# Mutating a nanobody against a Bacillus polymer-forming cytoskeletal protein

Target sequence, possibly one domain of the protein: MKQSTALKWEDVSMGSMISIGGVTYTGRNIIVNNGQVIVDGVIQGQKLEEKNIIINADNFQGTLKCGYSTVVNGNINGDVESNGSVTCDGVGGSVSAGGSVRCDDVKGSVSAGGSVNCGNIGGSVMAGGSIKHR

Starting nanobody: QVQLQESGGGLVQPGGSLRLSCAASGLTFSINAASWYRQAPGKERELVATTNVILDTTQYADSVKGRFTISRDNAKNTVSLQMNSLKPEDTAVYYCNLIRRRYGGSDDYWGQGTQVTVSS

Backbone model:
Amino acid sequence: MKQSTALKWEDVSMGSMISIGGVTYTGRNIIVNNGQVIVDGVIQGQKLEEKNIIINADNFQGTLKCGYSTVVNGNINGDVESNGSVTCDGVGGSVSAGGSVRCDDVKGSVSAGGSVNCGNIGGSVMAGGSIKHR
Amino acid sequence: QVQLQESGGGLVQPGGSLRLSCAASGLTFSINAASWYRQAPGKERELVATTNVILDTTQYADSVKGRFTISRDNAKNTVSLQMNSLKPEDTAVYYCNLIRRRYGGSDDYWGQGTQVTVSS
Repeated sequence: MKQSTALKWEDVSMGSMISIGGVTYTGRNIIVNNGQVIVDGVIQGQKLEEKNIIINADNFQGTLKCGYSTVVNGNINGDVESNGSVTCDGVGGSVSAGGSVRCDDVKGSVSAGGSVNCGNIGGSVMAGGSIKHR
Repeated sequence: QVQLQESGGGLVQPGGSLRLSCAASGLTFSINAASWYRQAPGKERELVATTNVILDTTQYADSVKGRFTISRDNAKNTVSLQMNSLKPEDTAVYYCNLIRRRYGGSDDYWGQGTQVTVSS
């Protein structure tokens, strides 16, 4: 086992894996806009079909930004941002949505243009609509 | 498909130590919480220790605080409970519990338990 110092987070340059529309990507900063996936600033292949894009994350270590409403199956250990609504499970960072946020536990803050319906939220909550959380 | 197997139980004298381990197989998703419960004869099952993987928080029953430590090894999909300064009152079957939480639902996974007996 590698000696871990205060740098347990230190080797994030390799990134982690996330599945978007059935395609697996490796990186830290993921942007999905109009079906186009950008990983750490690099455009990835052809645009995905916009219909029903499913994001699958197994504790993804990084940030996810979407230009539209997003549904993430699994946990994101980082931030999630969307211009639309966000539905996800656990988030180890903060969630920011133009629409509503529907998640389980969020370690950081939640900001929504619409309503918030989450599990426990460790930070602040701002919503344009109703707020419901544990 | 998910199966949990506890190990590390046994007979120990008061003041002794045991380390319980819970190995998960068939686990194809991230969990949100891992816990240890125990049940003594004639008593209801009670929470001993829990860790919330998302919030990064850990909680213990008052009766074990300072003596027991829960830990996880993500790479090995194991959850452990280090039990020090054991007392006869700690005698019970200990169960590992993993929880997957999703918006709209949750799934619980339980092991079959391991016996811990603290006796002179």

Residues are numbered sequentially along each chain, not by an antibody scheme. All structures and effects on binding are computed rather than measured, and reflect how favorably a predicted interface is judged.

The site spans strands and loops of the target and includes the acidic residues D58, D89, D104 and D105. From the binder's CDR1, S30 hydrogen-bonds to target D58 and N59. In CDR2, N52 hydrogen-bonds to target D105, I54 and L55 pack around that aspartate, and D56 forms a salt bridge with target K107. In CDR3, R101, R102 and Y103 lie against the region of target D89 and D104.

Each trial mutates the binder and is compared with the parent sequence, the best design up to that point.

## R102E

R102E is predicted to be highly damaging. Binder R102 in CDR3 packs against target D89, whereas the glutamate variant cannot be placed with confidence. Repulsion between two neighboring carboxylates is a likely cause.

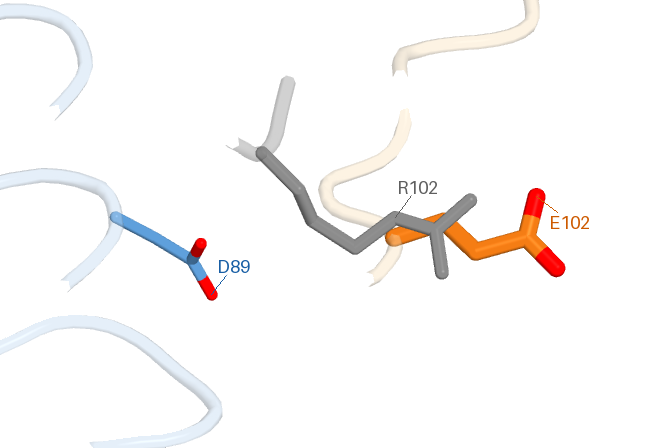
R102E overlaid on the parent's pose near D89, with the old side chain in gray, the new one in orange and target residues in blue. Each close-up shows one of several predicted models, with close polar atoms joined by dashes; only those that persist from model to model count as bonds in the text.

## A34M

A34M is predicted to be harmless but brings no gain. Neither alanine nor the longer methionine at this CDR1 position makes a lasting contact with the target. The parent sequence stays unchanged.

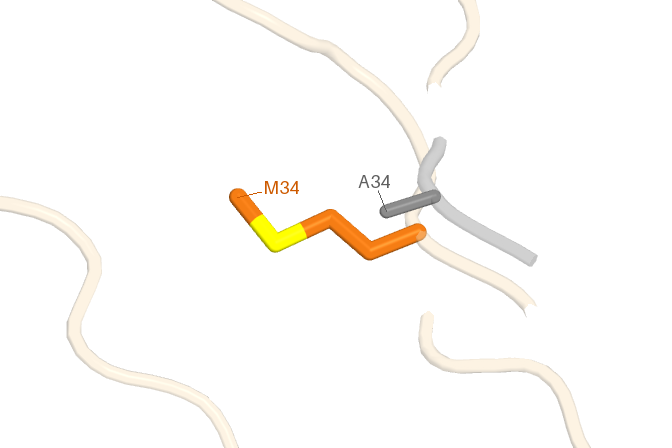
A34M, with no target residue close enough to be drawn.

## G104D

With G104D, the modelled interface deteriorates sharply. Binder G104 in CDR3 has no persistent target contact, yet aspartate leaves the binding pose uncertain. Contacts do not explain this, although added negative charge near an acidic surface or an altered loop shape could contribute.

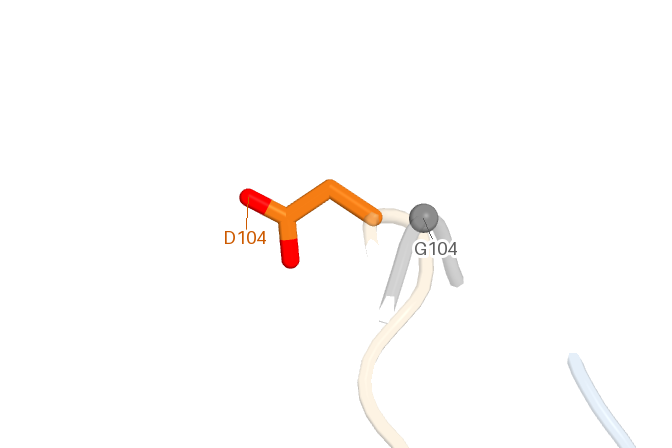
G104D overlaid on the parent's pose, with no target residue near enough to show.

## Y103W

Y103W is predicted to impair binding severely. Binder Y103 packs against target R102, C103 and N117, hydrogen-bonds to N117, and makes a backbone hydrogen bond to D89. Tryptophan yields no reliable pose, which suggests that its larger ring system fits this surface poorly.

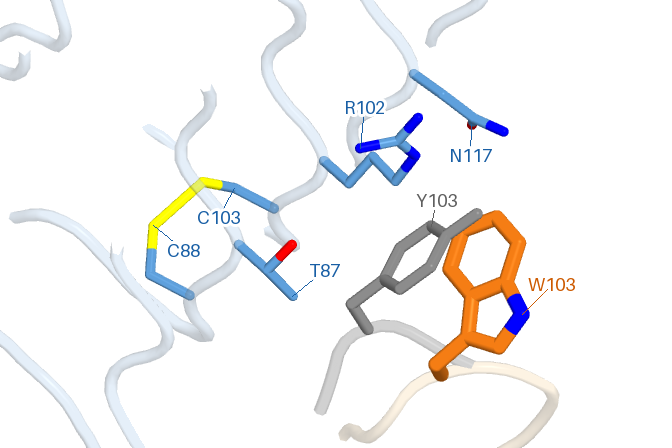
Y103W overlaid on the parent's pose, with target T87, C88, R102, C103 and N117.

## R101H

R101H ranks far lower. Binder R101 rests against target D104, though it also lies near the like-charged target R134. With histidine, no convincing arrangement of the complex emerges. The shorter, mostly neutral side chain may lose the reach and charge that suit D104.

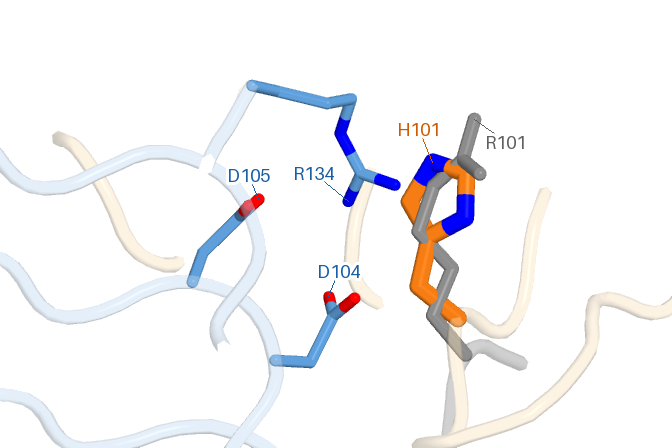
R101H with target D104, D105 and R134.

## A33E

A33E is predicted to improve binding. Alanine at this CDR1 position has no regular contact, while glutamate sits near target D105, a pairing of like charges that would normally be unfavorable. The neighboring binder N32, however, gains a hydrogen bond to target N75. The benefit may therefore be indirect, through the positioning of the loop. A33E is carried forward in the parent sequence.

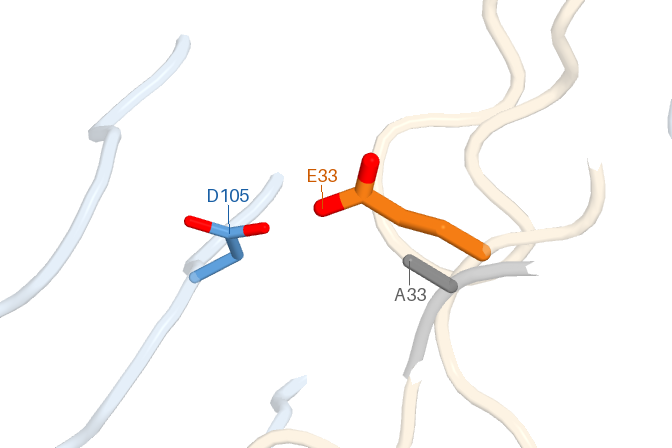
A33E beside target D105.

## R102I

R102I is predicted to be harmful. Isoleucine packs against target D89 just as arginine does, so the contacts alone do not account for the decline. A short, branched, nonpolar side chain may be a poorer neighbor for the aspartate.

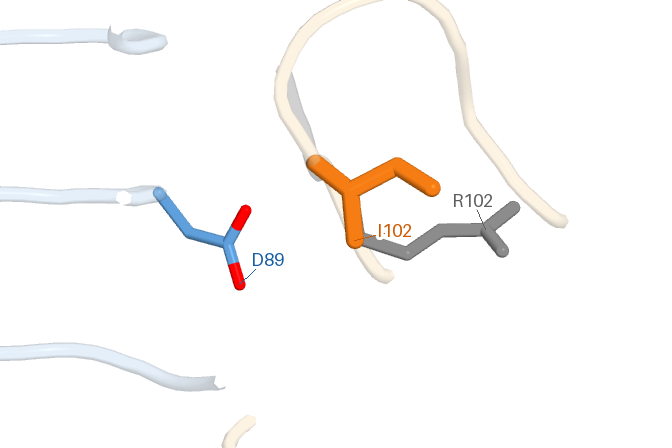
R102I beside target D89.

## L55Q

The modelled interface deteriorates with L55Q. Binder L55 in CDR2 packs against target D105 and N120. Glutamine keeps the N120 contact and adds hydrogen bonds to the backbone of target V106 and N120, but no longer packs against D105. The new polar bonds apparently fail to compensate for the leucine's fit.

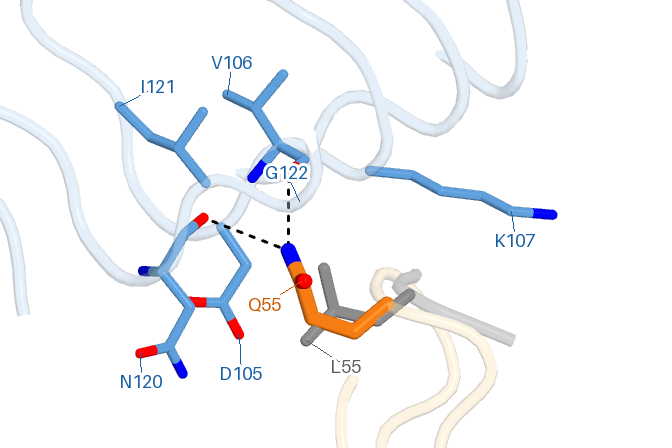
L55Q with target D105, V106, K107, N120, I121 and G122.

## E33R

E33R is predicted to be strongly damaging. Replacing binder E33 removes the like-charge pairing with target D105 and might seem to offer a salt bridge, yet the variant has no dependable pose. Arginine may be too bulky here or may disturb the loop. Simple charge matching explains neither result at this position.

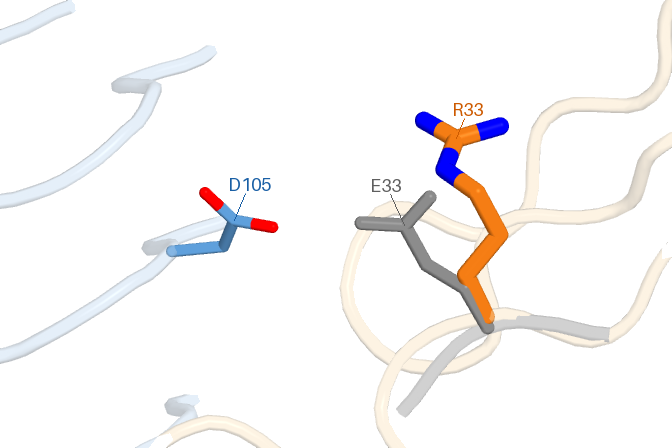
E33R overlaid on the parent's pose beside target D105.

## D56N

D56N is predicted to be tolerated, ranking about level with the parent sequence, and is not retained. Binder D56 packs against target K107 and forms a salt bridge with it, while the neutral asparagine only grazes the lysine. That salt bridge thus appears dispensable.

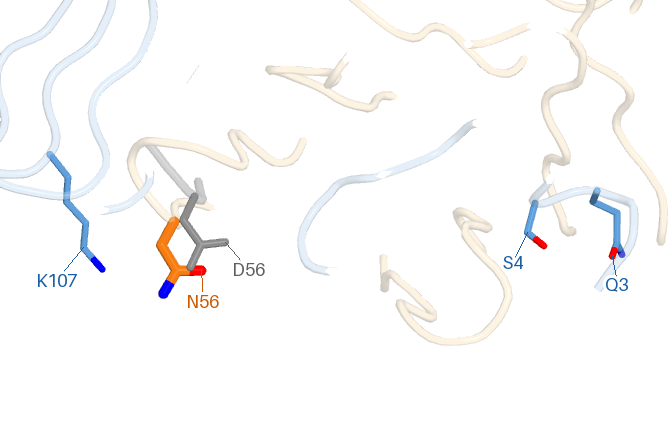
D56N with target Q3, S4 and K107.

## I54D

I54D ranks much lower. Binder I54 in CDR2 nestles against target N75, G90, V91 and D105, and the aspartate variant has no well-defined placement. The mutation removes nonpolar packing and would put a carboxylate beside D105, either of which could be costly.

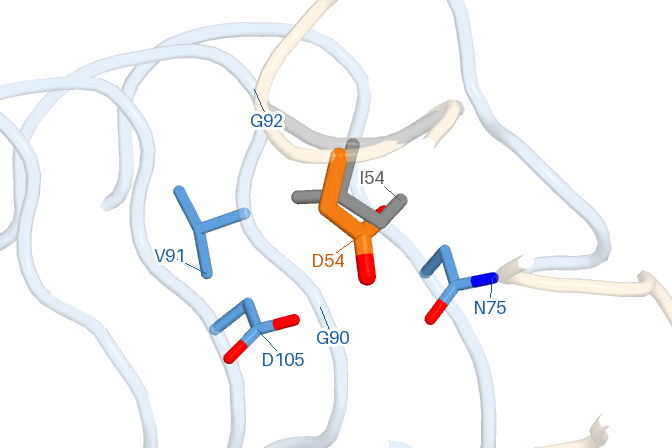
I54D overlaid on the parent's pose, with target N75, G90, V91, G92 and D105.

## R102Y

R102Y is predicted to be harmless, with no clear advantage, and is not adopted. Tyrosine preserves the packing against target D89, and binder R100 gains a salt bridge to that residue, possibly making up for the lost charge. Together, the substitutions at binder position 102 suggest that a large, nonacidic side chain suits it and need not be positive.

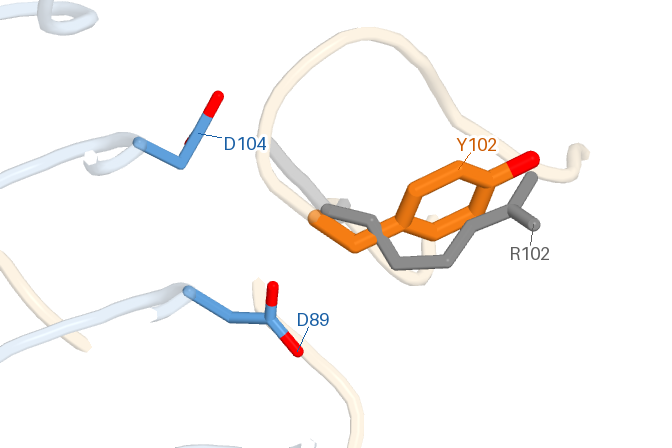
R102Y with target D89 and D104.

## G104T

G104T is predicted to be advantageous. Where glycine has no steady partner, threonine just brushes target R102, and the binder shifts on the target. Framework residues R72, N77 and V79 of the binder now pack against target W9, while binder Y103 loses its packing and hydrogen bond with target N117.

The gain plausibly comes from this repositioning more than from threonine's own contact. The earlier G104D result therefore seems to reflect aspartate rather than a need for glycine. G104T joins A33E in the parent sequence.

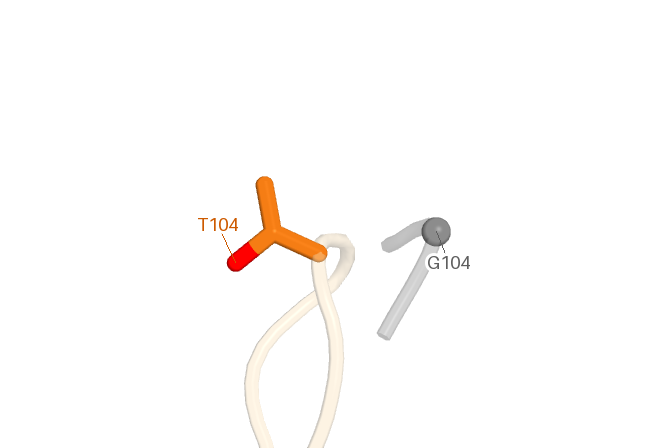
G104T, with no target residue close enough to be drawn.

## I54L

I54L is predicted to impair binding greatly. Like isoleucine, leucine contacts target G90, V91 and D105, but it exchanges N75 for G92. Binder L55 gains packing against target K107, while the salt bridge from binder D56 to K107 and the packing of binder N77 on target W9 are lost. Since both leucine and aspartate rank far lower, this position seems to need isoleucine's shape as well as its nonpolar character.

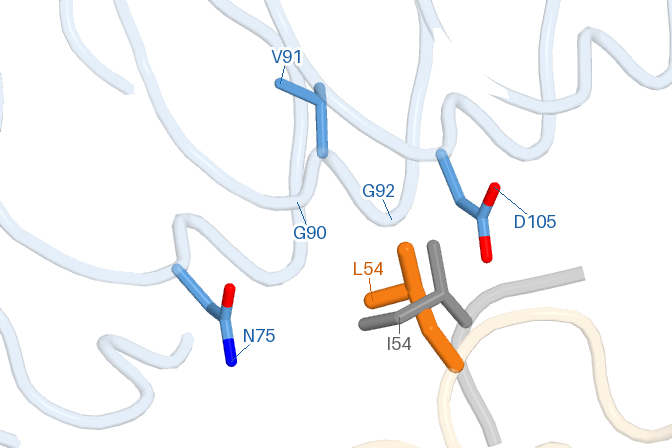
I54L with target N75, G90, V91, G92 and D105.

## L27H

L27H ranks lower. Binder L27 in CDR1 lightly contacts target A6 and L7, whereas histidine has no consistent partner. The pose moves, and binder S30 gains a hydrogen bond to the backbone of target D58, but binder R72 and V79 leave target W9. Leucine may help hold the binder against this N-terminal stretch.

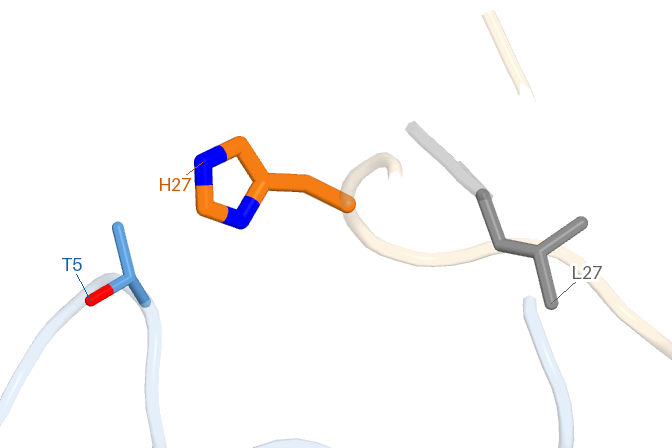
L27H near target T5, with the old binder overlaid on the new pose.

## T28L

T28L is predicted to be harmful. Threonine at this CDR1 position has no stable contact, and leucine makes only a glancing one with target D58. The binder moves, and its R72, N77 and V79 all lose their packing against target W9, with little gained in exchange.

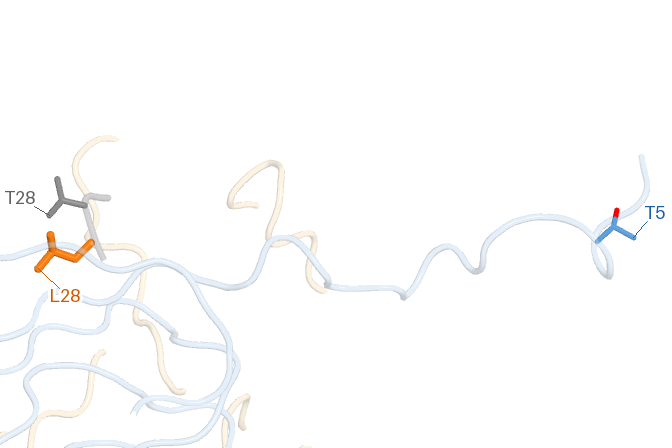
T28L near target T5.

## T28E

T28E is predicted to be tolerated without benefit, so the parent sequence stands. Like threonine, glutamate does not steadily engage the target. The pose shifts and the same framework contacts with target W9 disappear, but binder R100 gains a salt bridge to target D89 and binder Y103 packs against target V71. These gains may offset the loss, which would explain the difference from T28L.

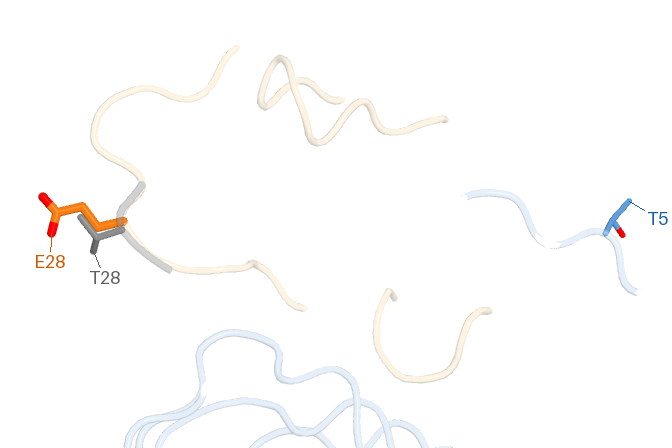
T28E near target T5.

## D56P

With D56P, the modelled interface deteriorates. Proline still packs against target K107 but cannot form the salt bridge. In the shifted pose, binder I54 gains contact with target V106, while binder R72, N77 and V79 lose target W9. Because D56N is tolerated, proline's constraint on the CDR2 backbone is a likelier cause than the missing charge.

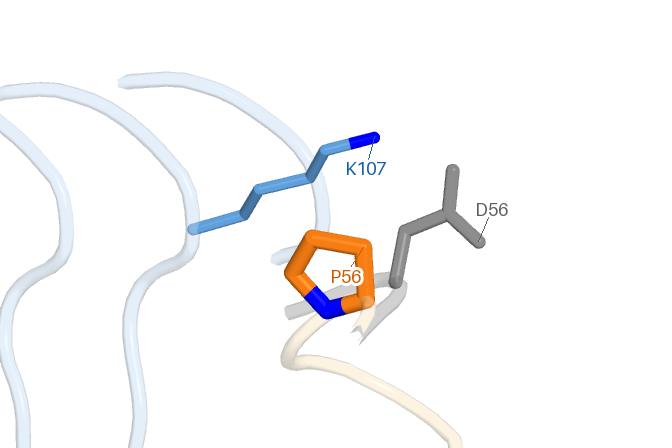
D56P beside target K107.

## Final design: A33E/G104T

The best design is A33E/G104T. It ranks far higher than the starting nanobody, and its predicted interface is moderately confident.

Final sequence: QVQLQESGGGLVQPGGSLRLSCAASGLTFSINEASWYRQAPGKERELVATTNVILDTTQYADSVKGRFTISRDNAKNTVSLQMNSLKPEDTAVYYCNLIRRRYTGSDDYWGQGTQVTVSS

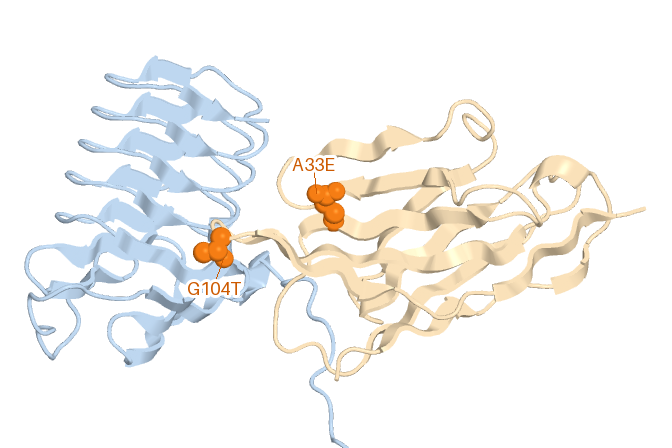
The final complex, with the target in pale blue, the binder in pale orange and the side chains of A33E/G104T as orange spheres.

## What the target wants from a binder

The predictions favor closely fitted nonpolar side chains in CDR2: isoleucine at binder position 54 against target N75, G90, V91 and D105, and leucine at 55 against D105 and N120. In CDR3, they favor arginine at 101 beside target D104, arginine or tyrosine at 102 beside D89, and tyrosine at 103 along target T87, C88, R102 and C103.

Glutamate at binder position 33 and threonine at 104 are preferred, apparently for indirect effects. Leucine at 27 may support the pose in which the framework packs against target W9, although other contacts seem able to replace that packing. Hydrogen bonds from binder S30, N32 and N52 complete the modelled interface, but these residues are untested. Methionine at 34, glutamate at 28 and asparagine at 56 are each tolerated.

The predictions argue against acidic residues at binder positions 54, 102 and 104, arginine at 33, proline at 56, glutamine at 55, isoleucine at 102, leucine at 28 and histidine at 27 or 101. They also disfavor the seemingly conservative I54L and Y103W, suggesting that exact shape matters as much as chemical class at this site.